Shaping a nanobody against an IS200-like transposase

A leucine on a surface loop was the landmark of this site, with side chains from all three binding loops of the starting nanobody gathered around it. It belongs to the target, an IS200-like transposase from Planctomycetota.

Target sequence: MPRSARASAGGYCYHVMNRGNARAEVFHKPADFEAFLAIAAEAMVRVPMRVLAYCLLPNHFHLVLWPREDGDLSRWMHWLMTSHVRRYLRHYHSSGHVWQGRFKAFPIQEDEHLLRVIRYVERNALRAGLAERAEAWPWSSLRTFADGPALDPGPAPRGADWLAFVNAPMTDAELAAIRLSVKRDRPYGADAWTRDTARLLGLEYSLQPRGRPRRVRVEDAVGEDDTTQTT

Starting nanobody: QVQLVESGGGMVQPGGSLRLSCAASGFSVFLFFMSWVRRAPGKGPEWVSTIEPVDGKTSYAESVEGRFTISRDNAKNTLYLQMNSLKPEDTALYYCAKRLLFENERISDYWGQGTQVTVSS

Predicted complex (target, then binder):
Amino acid sequence: MPRSARASAGGYCYHVMNRGNARAEVFHKPADFEAFLAIAAEAMVRVPMRVLAYCLLPNHFHLVLWPREDGDLSRWMHWLMTSHVRRYLRHYHSSGHVWQGRFKAFPIQEDEHLLRVIRYVERNALRAGLAERAEAWPWSSLRTFADGPALDPGPAPRGADWLAFVNAPMTDAELAAIRLSVKRDRPYGADAWTRDTARLLGLEYSLQPRGRPRRVRVEDAVGEDDTTQTT
Amino acid sequence: QVQLVESGGGMVQPGGSLRLSCAASGFSVFLFFMSWVRRAPGKGPEWVSTIEPVDGKTSYAESVEGRFTISRDNAKNTLYLQMNSLKPEDTALYYCAKRLLFENERISDYWGQGTQVTVSS
Repeated sequence: MPRSARASAGGYCYHVMNRGNARAEVFHKPADFEAFLAIAAEAMVRVPMRVLAYCLLPNHFHLVLWPREDGDLSRWMHWLMTSHVRRYLRHYHSSGHVWQGRFKAFPIQEDEHLLRVIRYVERNALRAGLAERAEAWPWSSLRTFADGPALDPGPAPRGADWLAFVNAPMTDAELAAIRLSVKRDRPYGADAWTRDTARLLGLEYSLQPRGRPRRVRVEDAVGEDDTTQTT
Repeated sequence: QVQLVESGGGMVQPGGSLRLSCAASGFSVFLFFMSWVRRAPGKGPEWVSTIEPVDGKTSYAESVEGRFTISRDNAKNTLYLQMNSLKPEDTALYYCAKRLLFENERISDYWGQGTQVTVSS
């Protein structure tokens, strides 16, 4: 399928992720996480972006982003990923691919669906067995990092007991629904909204139950990332 | 590839001390739950101690509390177990273990090959 401006359309909230090449760890020490977050903050100076949430794990990251204008998602992510890869290769004296491919993204309905995705992202270290409580992991949006991206509250308010909600277990059904969107770039929302958004953004292939292989992703995108968050 | 290589075992008298080391490669010990587990002759595995990622909170089995200390050296990517006031019942094969990353909040560990500690007069 074409890499369209619709997949980077402004005004939608997006879940964004990427994973290390061959599922390898790409953040090896505290300074690596801190550098990625600092580069994300620098990217906000270059390209307008509202960052709603994030979580960095040793072998992948999740972001929740809210670009204003068409193309801002792609431009902001390009700056971030290019700058990170340049730093990584220089720092570790290495060459080749750091990330499995281009980032994956799906649009999110701006209601309780957004809150479920933010919860999914901020719970990721707990789910992966890297913390006993989500806020104990330093490199998520539940913690303040002075040189990191400033967080935007987003279009849907969080509840008063947000930490309790993040730390509560997700059901298998909740996880499966979000993971379908991660795997297929499927819009995450109510059925009607999902169909309409997929049509508007050229994501109709993501609605097929059988997961038919994409005929053409953007030509240089590595095959679909079937990764779910590691637990 | 993940590797854990334990060393520092040996024979020691009751009341003596040993320091076990676990050299890790393929991942950062700072970023994962790391544990020591032991297996006495003819017995199943017994959890000994754990150090948590990042903040480094430690916990110990009741049988070793106050005598053993888990620590890590992030620059050397090495986990340690300082064992003091050793008793014959501490005789075991000691393993270093790393918490694996899995989907769906499953928990499993990868173990090294172990190092033998023998406490006898």

Every structure and outcome here was predicted by a model, and none was measured in the lab. Residues are numbered sequentially along each chain, not by an antibody scheme. Each design made one replacement in the baseline, meaning the best sequence up to that point.

The first design was F30T, in the nanobody's CDR1 loop, where the phenylalanine rested against target P30. By the model, it was less likely to bind. No reliable pose emerged, so the reason is an inference: a short, polar threonine probably covered the proline ring less well.

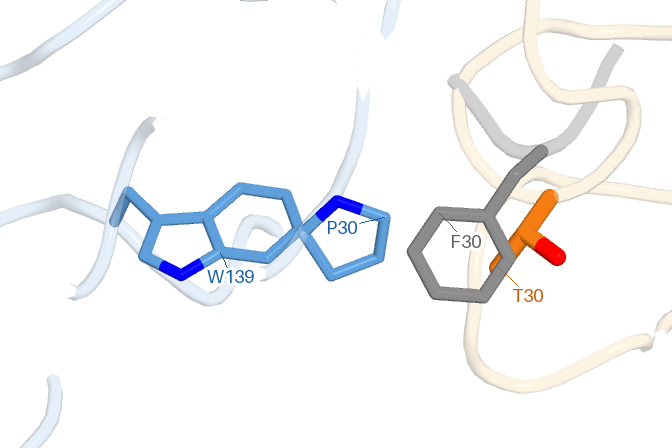
F30T near target P30 and W139, with the old side chain in gray, the new one in orange and target residues in blue. In every panel, a dashed line is a polar contact in that particular model; some don't hold up in repeat predictions, and the text doesn't count them.

In CDR3, E105W put a tryptophan in place of a glutamate that formed a salt bridge with target R123. The model rated binding less likely and could not place the nanobody with confidence. Losing the charge pair is a plausible cause, though the added bulk may also have mattered.

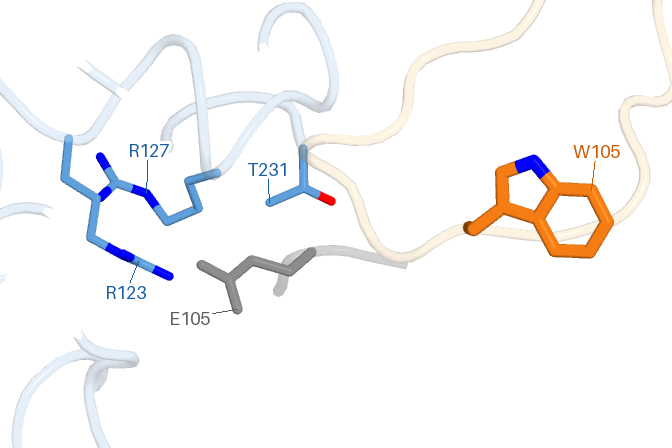
E105W laid onto the baseline pose, with target R123, R127 and T231.

Nanobody F33, in CDR1, lay along the target loop made of G129, the landmark L130, A131 and E132. F33Y added a hydroxyl to its ring. This design came out less likely to bind in the prediction, and its pose was uncertain. The hydroxyl may have lacked either room or a hydrogen-bonding partner.

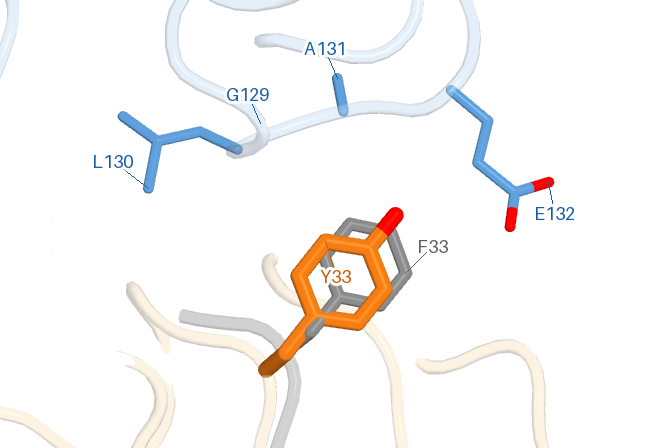
F33Y beside target G129, L130, A131 and E132.

L101W enlarged a CDR3 leucine that touched target A128, L130 and T230. Binding became less likely, according to the model, so the starting sequence remained the baseline. There was no dependable pose to inspect, but tryptophan may have been too large for the space the leucine occupied.

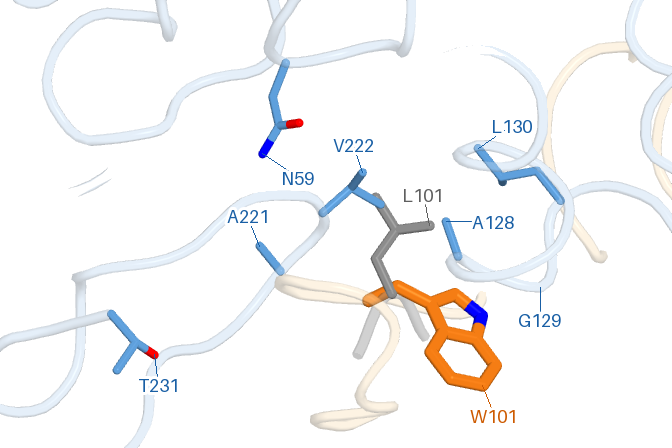
L101W among target residues including A128, G129, L130 and T231.

F32Y added a hydroxyl to another CDR1 ring, one that sat against target E25, P58 and L130. The model judged this design more likely to bind, and it became the baseline. The tyrosine kept the contacts with P58 and L130 and formed a hydrogen bond to E25. It probably suited this mixed patch because it offered a ring to the nonpolar residues and a donor to the carboxylate. The same chemical change had thus gone opposite ways at adjacent positions.

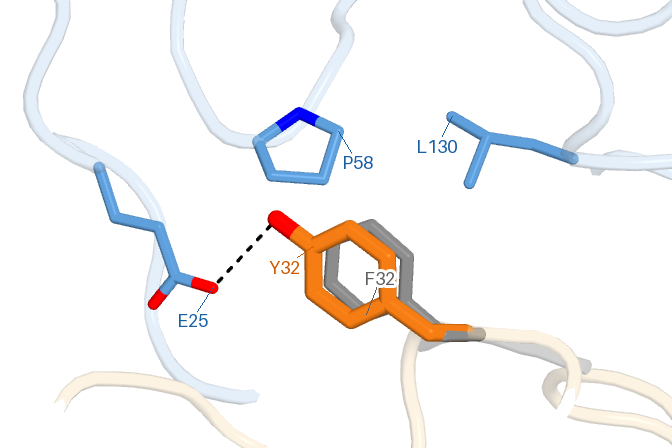
F32Y with target E25, P58 and L130.

With Y32 in place, F33I exchanged the ring lying along target residues 129 to 132 for an isoleucine. The result was far less likely to bind, by the model, and had no trustworthy pose. Isoleucine is also hydrophobic, which suggests that the position depended on the shape or reach of the ring as well as its greasiness.

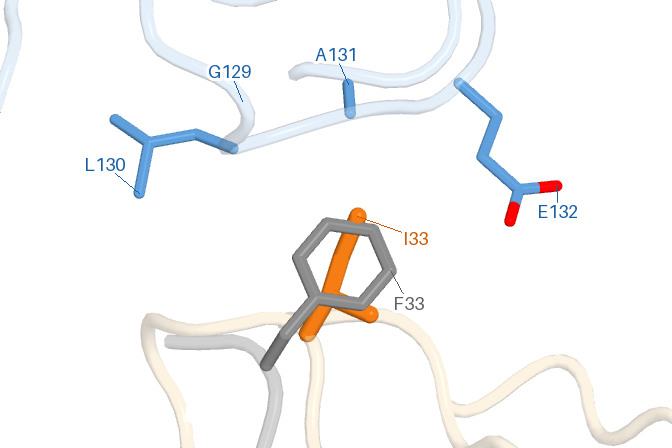
F33I beside target G129, L130, A131 and E132.

F33V tried a smaller branched side chain in place of the same ring, against the same loop. Here too the model found binding far less likely and settled on no clear arrangement. Valine was presumably too short to span the stretch that phenylalanine had covered.

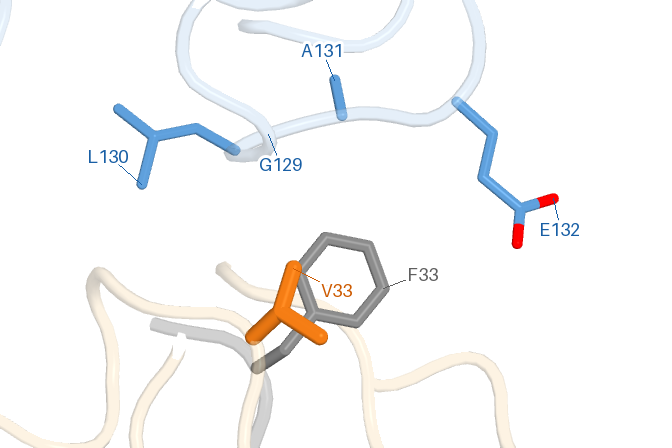
F33V next to the target loop from G129 to E132.

N104L replaced a CDR3 asparagine that only grazed target R179. The prediction made this design less likely to bind, with its pose unresolved. So faint a contact does not explain the result, although an effect on the shape of CDR3 is possible.

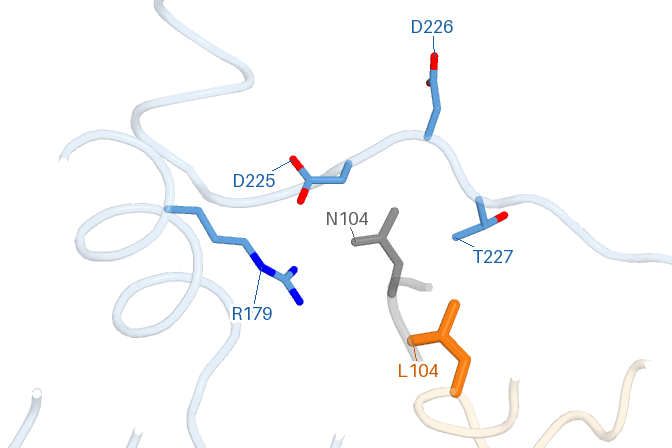
N104L laid onto the baseline pose, with target R179, D225, D226 and T227.

F30M swapped the CDR1 phenylalanine on target P30 for a methionine. This design was more likely to bind, in the model's estimate, and was carried forward with Y32. The methionine still lay against P30, while the pose shifted and nanobody S28 gained hydrogen bonds to target E25 through both its backbone and its side chain. Unlike threonine, methionine is long, flexible and nonpolar, so it may have kept the proline covered while letting the loop settle.

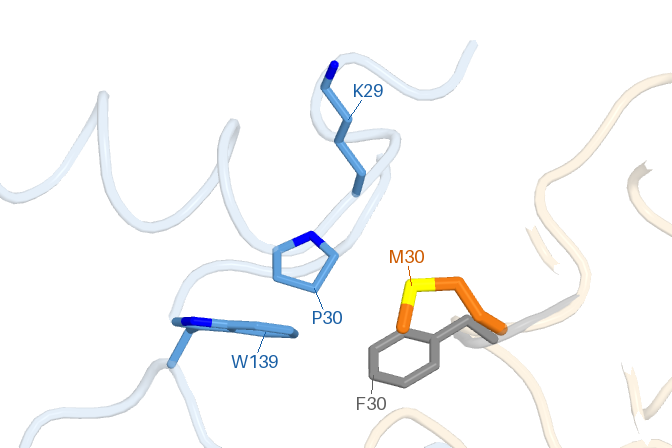
F30M with target K29, P30 and W139.

F102D put an aspartate in CDR3 where a phenylalanine had just brushed target R127 and A128. By the model, the design was far more likely to bind, and D102 joined M30 and Y32 in the baseline. The aspartate itself made no lasting contact with the target, but the pose moved. Nanobody K98 gained a hydrogen bond to the backbone of target T231, and nanobody E105 regained the salt bridge to R123 seen in the starting complex. Nanobody L101 picked up target G129, while both it and nanobody P53 left L130. The benefit therefore seems indirect, perhaps from exchanging a poorly buried ring for a side chain comfortable in water and letting CDR3 sit differently.

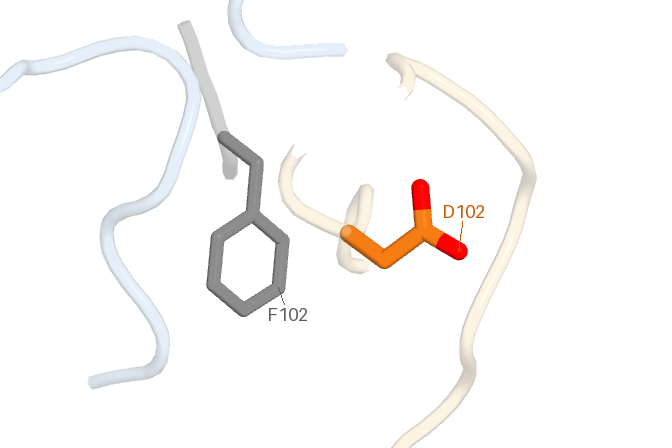
F102D, with the previous nanobody laid onto the new pose.

E105G removed the CDR3 side chain that now paired with target R123 and leaned on R127. The model rated it less likely to bind than the baseline. Glycine held no stable contact, and the hydrogen bond from nanobody K98 to target T231 disappeared too. Since both a very large and a very small neutral residue had fared worse here, the negative charge was probably what counted.

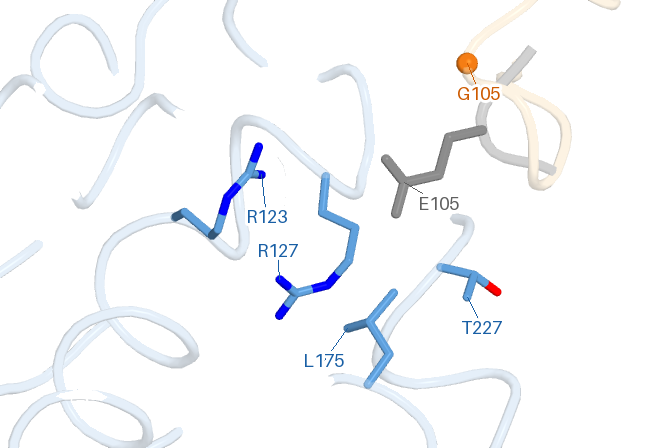
E105G with target R123, R127, L175 and T227.

F33S placed a small polar residue where the CDR1 ring, in the current pose, touched target L130, A131 and E132. Predicted binding was far less likely, and no convincing pose was found. Serine probably left most of that surface uncovered.

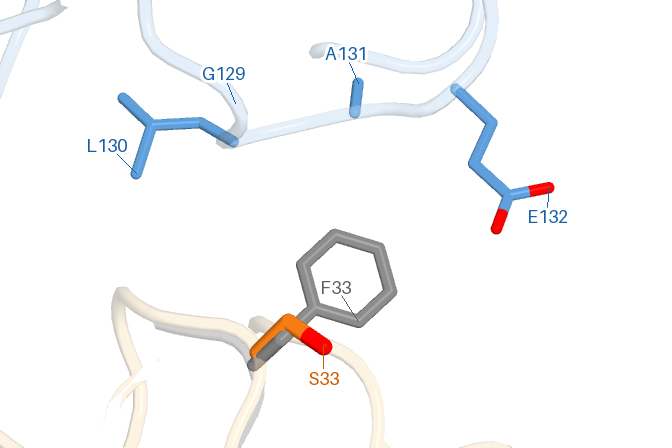
F33S beside target G129, L130, A131 and E132.

F33H offered those same three target residues an imidazole instead of the phenyl ring. This design was also far less likely to bind, by the model, and its placement was unclear. Histidine is flat and aromatic but smaller and more polar, so flatness alone appeared insufficient.

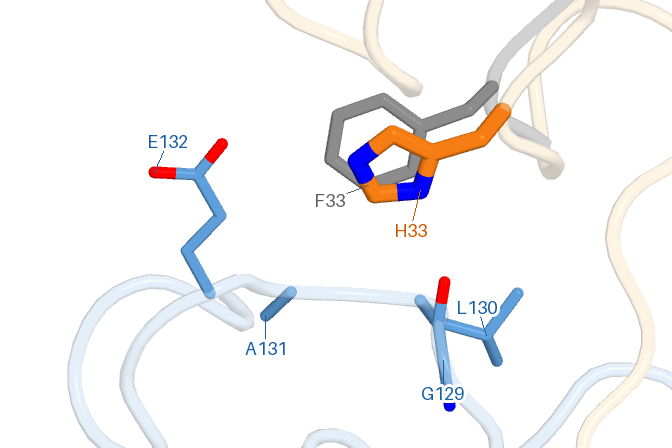
F33H next to the target loop from G129 to E132.

F27N changed a CDR1 phenylalanine that made only glancing contact with target E25. The model considered the design less likely to bind, and F27 stayed. The asparagine did form a hydrogen bond to E25, but the pose shifted, separating nanobody V54 from target P138 and breaking the bond between nanobody K98 and target T231. The phenylalanine may have been supporting the shape of CDR1, and one new hydrogen bond apparently did not repay the losses elsewhere.

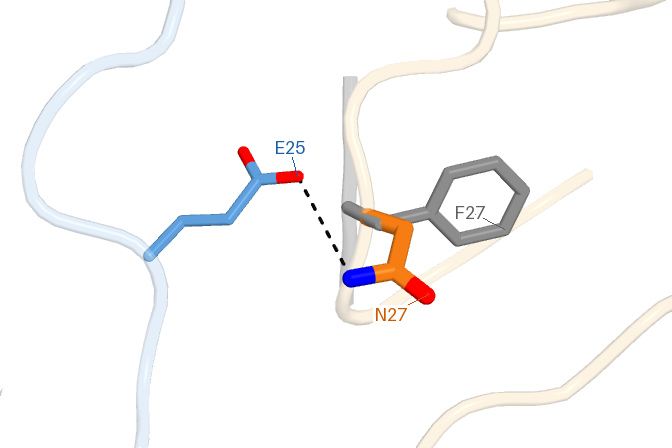
F27N with target E25.

The best design overall combined F30M, F32Y and F102D. By the model, it was far more likely to bind than the starting nanobody, and its interface was predicted with confidence.

Final nanobody: QVQLVESGGGMVQPGGSLRLSCAASGFSVMLYFMSWVRRAPGKGPEWVSTIEPVDGKTSYAESVEGRFTISRDNAKNTLYLQMNSLKPEDTALYYCAKRLLDENERISDYWGQGTQVTVSS

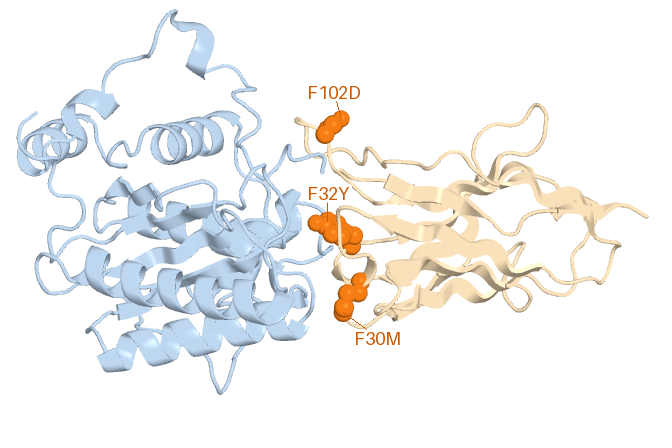
The whole final complex, with the target in pale blue, the nanobody in pale orange and the side chains that differ from the start as orange spheres.

Against this target, the predictions favored a largely nonpolar CDR1 with well-placed hydrogen-bond donors. That meant a flexible methionine at position 30 against target K29 and P30, a tyrosine at 32 joining S28 in bonding to target E25, and a phenylalanine at 33 lying along target L130 to E132. Nanobody L31 packed against target H28, F33 and P58, V54 met target P138 and W139, and R99 paired with target E132, though none of those three was varied.

In CDR3, the predictions favored leucine over tryptophan at 101, aspartate over a barely used ring at 102, and glutamate at 105 to meet target R123. The replacements to avoid were a short polar residue at 30, a neutral one at 105 and, above all, any of those tried at 33, where tyrosine was worse and every smaller side chain far worse. The model also preferred keeping nanobody F27 and N104, even though they hardly touched the target.